Shaping a minibinder for a plant phosphotransfer protein

A surface that mixes oily side chains with serines, histidines and charged groups poses an awkward problem. A binder has to cover the hydrophobic parts without stripping water from polar groups and leaving them unpaired. The mostly helical site considered here, on a histidine-containing phosphotransfer protein from the flowering plant group Pentapetalae, presented just such a mixture.

Target sequence: MADSNSLRNQISTLRQFFFDEGMLDKHFVQLEELEEENPHFAEEVMTMFFRDSTKLIATVEHALQTPPYDLPQIDQYLHQLKGSSSSVGAAKVWSEINKLRALLKDGEMERFWTQFFQVKNEHDKLKENLGPYFQMLRQLDP

Starting minibinder, 63 residues: DREKLIKLMEKVVKMIVDYFGRELEEHGELADEIIERALDFLEYFKGVFKDYIEREIAREAAQ

Structure prediction before any mutation:
């Protein structure tokens, strides 16, 4: 009983952290609302998101290592990442991608590299925190 | 279960339409951006449902 209440408190605290930091928004809450009839739906969607987003980030990073840069192709990858981030409620990742796309449009490639690492950092931060969050949820409701 | 998947799809589409419909009512001056976001949501969840269906087909084939 005490272990279960402690786990619920840890889950609630970590969940609130995501929203307080702007890492997740109301679109993630919408995924959670679907879990009433579709257990673990938010986890499944986020797993798919990170599978695909990790590949996209790696693809962009690789494209940035070999000048001259294919700017339209890079922007196409960033548009895809923006759309998926928005759809799952990855609000901080989404907003950092918007800044990145603006720099690409302006041709600010030195600042683009710095902003790209910021996008990657926020993406990895969300991934690293959501893993334990879903693990705790599984302990509570396998 | 086919019925359960269809209900999920209906809920997701309704969620998207309701949210972006309110955005259009409140921010009609941004209609192009709002419509683009709505289309991005639909495209993303199309992928989610394709993945769901493919996994269900694979699971049935393994039985």
């Amino acid at each position: 009983m005490a272990d279960s209440n402690s786990l619920r408190n840890q889950i609630s605290t970590l969940r609130q952290f995501f929203f307080d930091e702007g890492m997740l928004d109301k679109h993630f809450v919408q995924l959670e609302e679907l879990e009433e009839e579709n257990p673990h739906f938010a986890e499944e969607v986020m797993t798919m998101f990170f599978r695909d987003s990790t590949k996209l980030i790696a693809t962009v990073e690789h494209a940035l290592q070999t000048p001259p840069y294919d700017l339209p192709q890079i922007d196409q990858y960033l548009h895809q990442l923006k759309g998926s981030s928005s759809s799952v409620g990855a609000a901080k990742v989404w907003s950092e991608i918007n800044k990145l796309r603006a720099l690409l449009k302006d041709g600010e490639m030195e600042r683009f590299w710095t902003q790209f690492f910021q996008v990657k950092n926020e993406h990895d931060k969300l991934k690293e925190n959501l893993g334990p969050y879903f693990q705790m949820l599984r302990q509570l409701d396998p | 279960d086919r019925e359960k998947l269809i209900k999920l799809m209906e809920k997701v589409v309704k969620m998207i339409v309701d949210y972006f419909g309110r955005e259009l009512e409140e921010h009609g001056e941004l209609a192009d951006e709002i419509i683009e976001r709505a289309l991005d949501f639909l495209e993303y969840f199309k992928g989610v449902f394709k993945d769901y269906i493919e996994r269900e087909i694979a699971r049935e084939a393994a039985q």

All structures and binding effects here were computed, and none was measured. Each round made one or two swaps in the parent sequence, meaning the best design so far.

The first round changed tyrosine 44 to histidine and gave a far poorer predicted binder. From the binder's second helix, Tyr44 had rested against the target's Val45, Ser84, Ser87 and Val88. The variant could not be placed reliably on the target, perhaps because a smaller, more polar ring covered the valines badly.

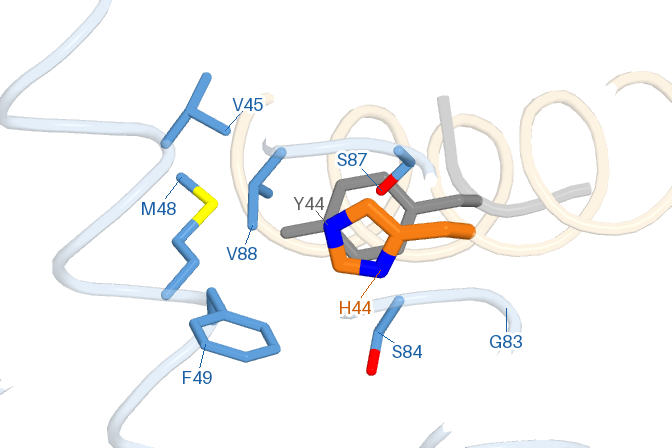
Tyrosine 44 to histidine, with the old side chain in gray, the new one in orange, and target residues including Val45, Ser84, Ser87 and Val88 in blue. In every panel, a dashed line is a polar contact in that particular model; the text goes by what most predictions agree on, which may be fewer bonds.

Swapping phenylalanine 41 to tryptophan made a poorer predicted binder. The binder's Phe41, also on the second helix, had touched target His27, Ser86 and Ser87. Tryptophan traded Ser86 for Gln30. Contacts appeared elsewhere, including a salt bridge from binder Arg37 to target Asp25, but binder Tyr19 left target Lys26 and His27, and binder Asp51 lost its bridge to target Arg51. The larger ring may have shifted the whole fit.

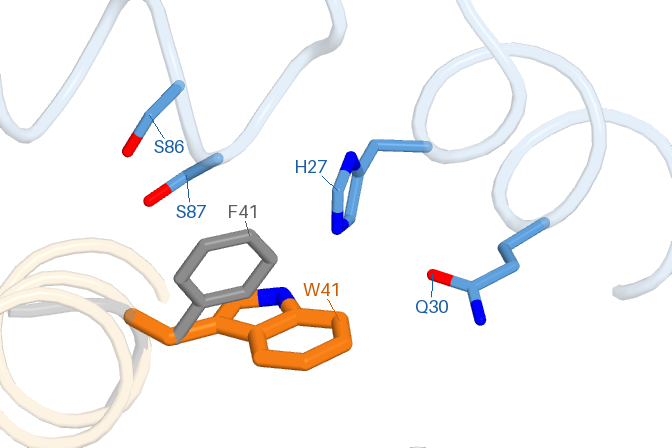
Phenylalanine 41 to tryptophan, beside target His27, Gln30, Ser86 and Ser87.

Round three paired arginine 37 to valine with tyrosine 44 to glutamine, and the result was a far poorer predicted binder. Binder Arg37 had only grazed target His27 and Ser86, whereas Tyr44 had been well packed. No trustworthy complex emerged. Losing the tyrosine ring again seemed a likely cause, though the two swaps could not be separated.

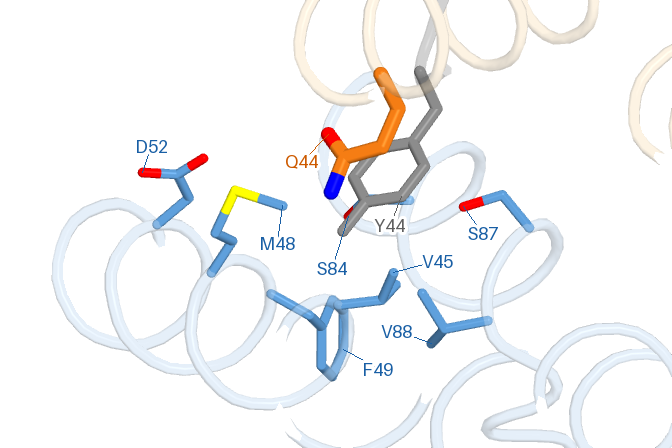
Tyrosine 44 to glutamine, near target Val45, Ser84, Ser87 and Val88.

With leucine 8 to proline and glutamate 36 to asparagine, the design became a far poorer predicted binder. Leu8, on the binder's first helix, had lain against target Asn38 and Phe41, while Glu36, on the second, scarcely reached target His79. The new position was uncertain, but proline lacks the backbone hydrogen that a helix relies on and may have disturbed the fold.

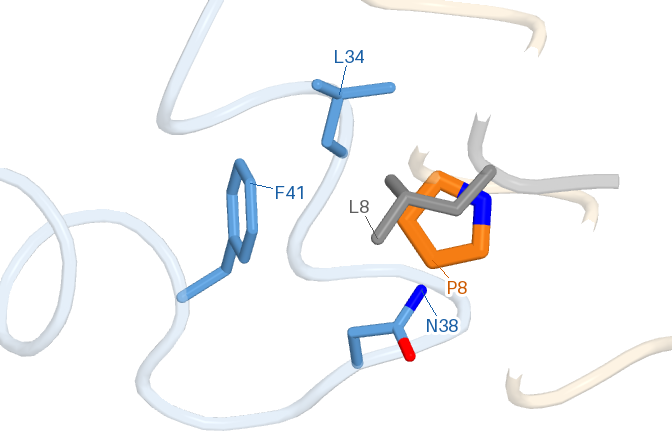
Leucine 8 to proline, with target Leu34, Asn38 and Phe41.

Next came lysine 11 to asparagine and arginine 55 to glutamate, which produced a far poorer predicted binder. Binder Lys11 had touched target Leu34 and formed a salt bridge with Glu37, and binder Arg55 had paired with target Glu44. The variant found no convincing fit, plausibly because both positive charges were gone and one acid now faced another.

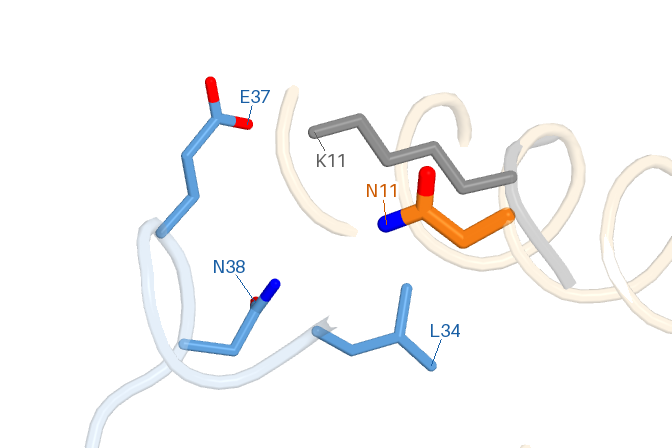
Lysine 11 to asparagine, laid onto the parent's pose near target Leu34, Glu37 and Asn38.

Round six, lysine 4 to histidine plus leucine 8 to methionine, yielded a far poorer predicted binder. Binder Lys4 had merely brushed target Glu37 and Asn38. Flexible methionine may have sat less snugly than leucine against target Phe41, but without a dependable structure, the contacts did not explain so large a loss.

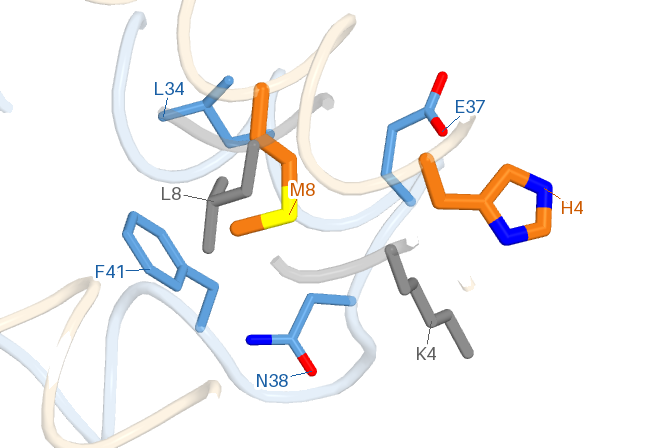
Leucine 8 to methionine and lysine 4 to histidine, with target Leu34, Glu37, Asn38 and Phe41.

Changing glutamate 36 to leucine and aspartate 51 to glutamate made a far better predicted binder. Leu36 had no lasting contact with the target, and Glu51 kept the aspartate's partners, target Met48 and a salt bridge to Arg51. Elsewhere, binder Val12 gained target Phe41, binder Tyr52 gained target Met48, and binder Phe45 took over target Val45 from Tyr44. Both new residues favor helices more than those they replaced, and glutamate reaches farther, so either could have helped. Both swaps entered the parent sequence.

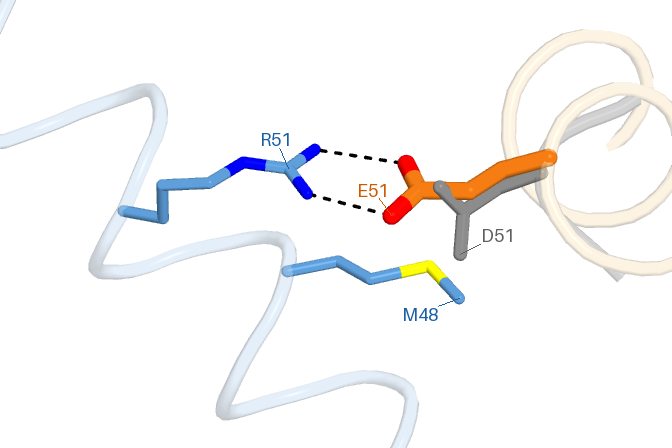
Aspartate 51 to glutamate, beside target Met48 and Arg51.

On this new parent, methionine 15 to arginine left predicted binding about the same. Met15, on the binder's first helix, had touched target Gln30. Arginine hydrogen-bonded to that residue, formed a salt bridge with target Glu33 and lay against Leu34. The cost of ordering and partly dehydrating a long, charged side chain may have cancelled those gains. Methionine stayed.

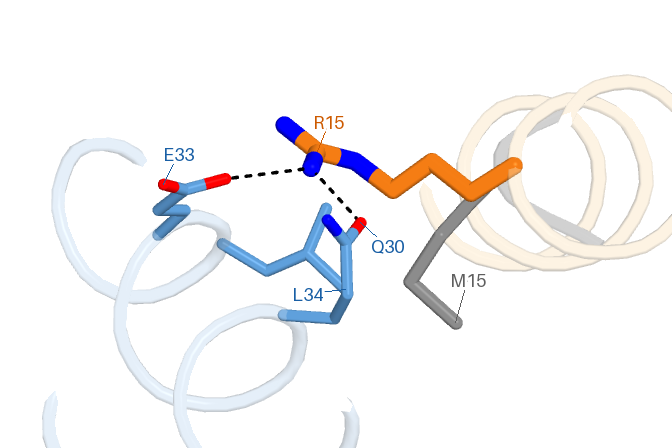
Methionine 15 to arginine, with target Gln30, Glu33 and Leu34.

Round nine combined arginine 37 to alanine with phenylalanine 45 to glutamate and gave a far poorer predicted binder. In the current parent, Arg37 hydrogen-bonded to target Ser86, and Phe45 covered target Leu31 and Val45. The variant's placement was unreliable. Putting a charge against those oily residues was probably costly, and the lost hydrogen bond may have contributed.

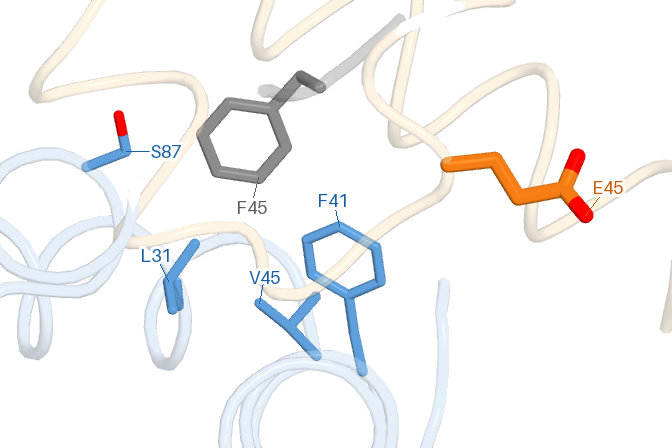
Phenylalanine 45 to glutamate, laid onto the parent's pose among target Leu31, Phe41, Val45 and Ser87.

When the swap was tyrosine 52 to tryptophan, a poorer predicted binder resulted. Sitting late in the binder's second helix, either ring touched target Phe41, Glu44 and Met48. The contacts therefore did not explain the decline, although the extra bulk brought no new partner.

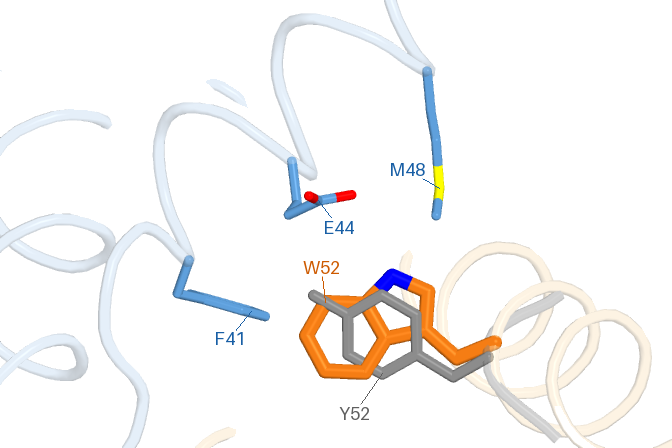
Tyrosine 52 to tryptophan, against target Phe41, Glu44 and Met48.

Arginine 37 to proline, together with glutamate 51 to proline, made a far poorer predicted binder. These swaps removed the side chains that bonded to target Ser86 and Arg51, and no credible complex was obtained. Two prolines probably also distorted the second helix, which carried most of the interface.

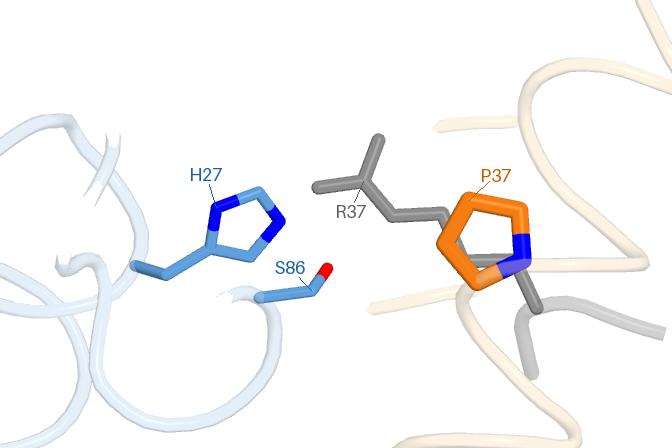
Arginine 37 to proline, near target His27 and Ser86.

In round twelve, phenylalanine 41 to histidine gave a better predicted binder. Histidine kept the packing against target His27, Ser86 and Ser87, and added hydrogen bonds to the side chain and backbone of Ser86. Binder Phe20 also reached target His27, Arg37 met target Trp94, and Asp40 gained a hydrogen bond to target His79. A compact, polar ring apparently suited this serine-lined spot better than phenylalanine or the bulkier tryptophan. His41 joined the parent sequence.

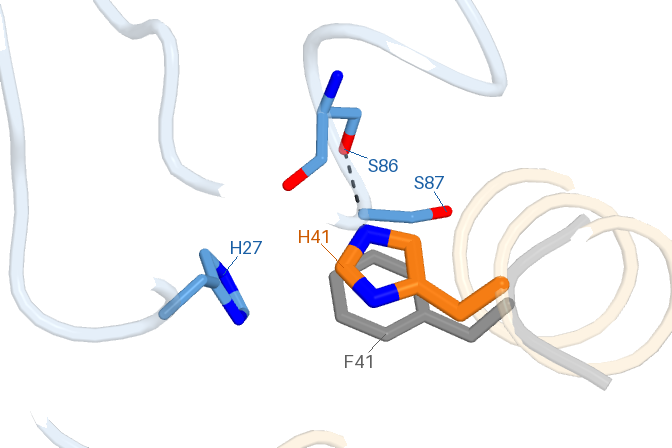
Phenylalanine 41 to histidine, with target His27, Ser86 and Ser87.

One position away, aspartate 40 to histidine produced a poorer predicted binder. Binder Asp40 had hydrogen-bonded to target His79 and sat against Gly83. Histidine still touched His79 but lost the bond and the glycine contact, suggesting that a short hydrogen-bond acceptor fitted better than a ring.

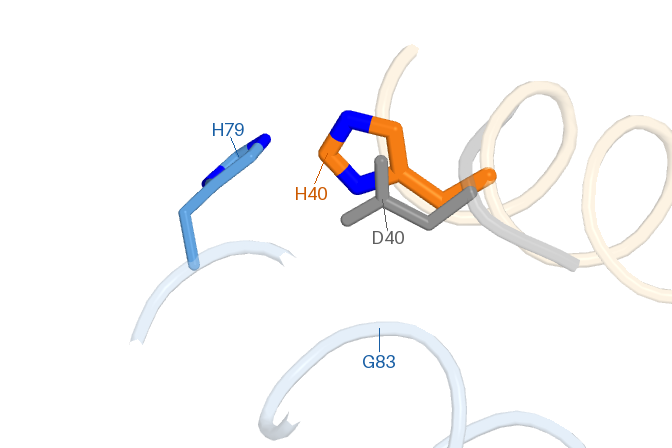
Aspartate 40 to histidine, beside target His79 and Gly83.

The variant carrying arginine 37 to tyrosine and glutamate 51 to leucine was a far poorer predicted binder. Arg37 had engaged target Ser86 and Trp94, while Glu51 had touched target Met48 and paired with Arg51. The new arrangement remained uncertain. Leucine could not supply the salt bridge, and tyrosine may have missed the serine, so either swap could have been responsible.

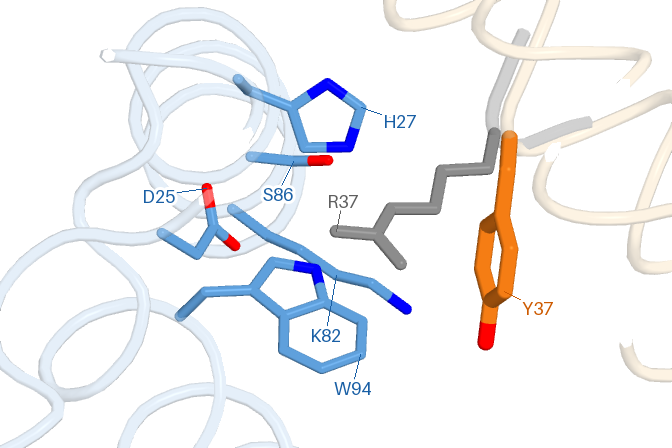
Arginine 37 to tyrosine, laid onto the parent's pose near target Asp25, His27, Ser86 and Trp94.

Round fifteen changed arginine 37 to phenylalanine and phenylalanine 45 to tyrosine, giving a far poorer predicted binder. Phe37 touched target Ser86 and Trp94 but lacked arginine's hydrogen bond. Tyr45 still covered target Leu31 and Val45 and bonded to the backbone of Ser87. Meanwhile, binder Phe20 lost target His27, and binder Asp40 lost target Gly83. The new bond apparently did not repay these losses, though neither swap was tested alone.

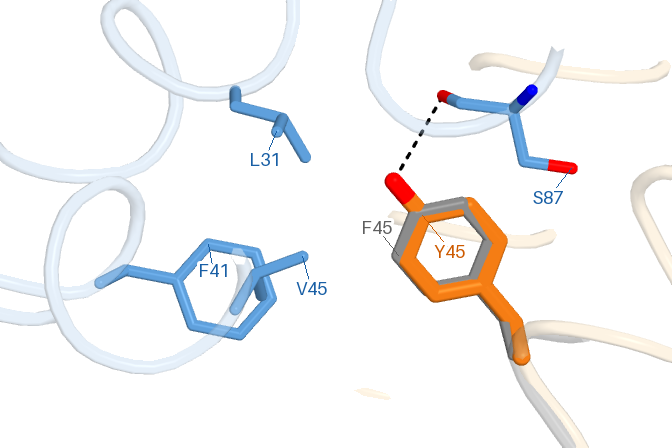
Phenylalanine 45 to tyrosine, with target Leu31, Phe41, Val45 and Ser87.

Swapping lysine 11 to tyrosine and tyrosine 19 to asparagine, both on the first helix, led to a poorer predicted binder. Tyr11 kept target Leu34 but gave up the salt bridge to Glu37. Asn19 hydrogen-bonded to target Gln30 instead of covering Lys26 and His27. On the other helix, Arg37 lost target Ser86 and Trp94, and Asp40 lost its bond to target His79, hinting that the binder had shifted.

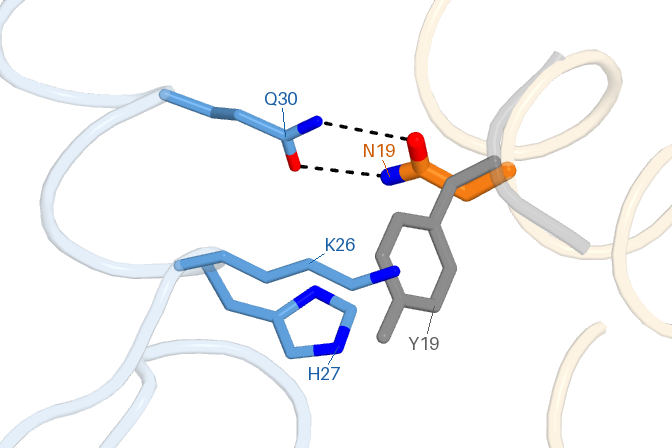
Tyrosine 19 to asparagine, near target Lys26, His27 and Gln30.

The best design overall came from round twelve and carried glutamate 36 to leucine, phenylalanine 41 to histidine and aspartate 51 to glutamate. It was a far better predicted binder than the start, with a confidently modelled interface.

Final sequence: DREKLIKLMEKVVKMIVDYFGRELEEHGELADEIILRALDHLEYFKGVFKEYIEREIAREAAQ

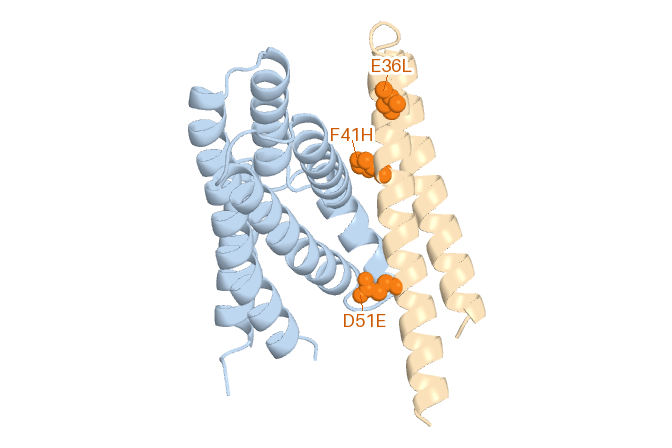
The whole final complex, with the target in pale blue, the binder in pale orange and the side chains that differ from the start as orange spheres.

For this target, the predictions favored a hydrophobic face in which binder Leu8, Val12, Tyr44, Phe45, Val48 and Tyr52 covered target Leu31, Phe41, Val45, Met48 and Val88, with binder Tyr19 and Phe20 against target His27. Around target Ser86 and His79, they favored hydrogen bonding, from a compact histidine at binder position 41, aspartate at 40 and probably arginine at 37. Complementary charges at binder Lys11, Glu51 and Arg55, and leucine at 36, were also preferred, though that evidence came only from paired swaps. Position 15 accepted methionine or arginine.

The predictions argued against tryptophan at binder positions 41 and 52, histidine at 40 and smaller polar residues at 44. The paired swaps also cautioned against prolines within the helices, a charge at 45 and the removal of salt bridges.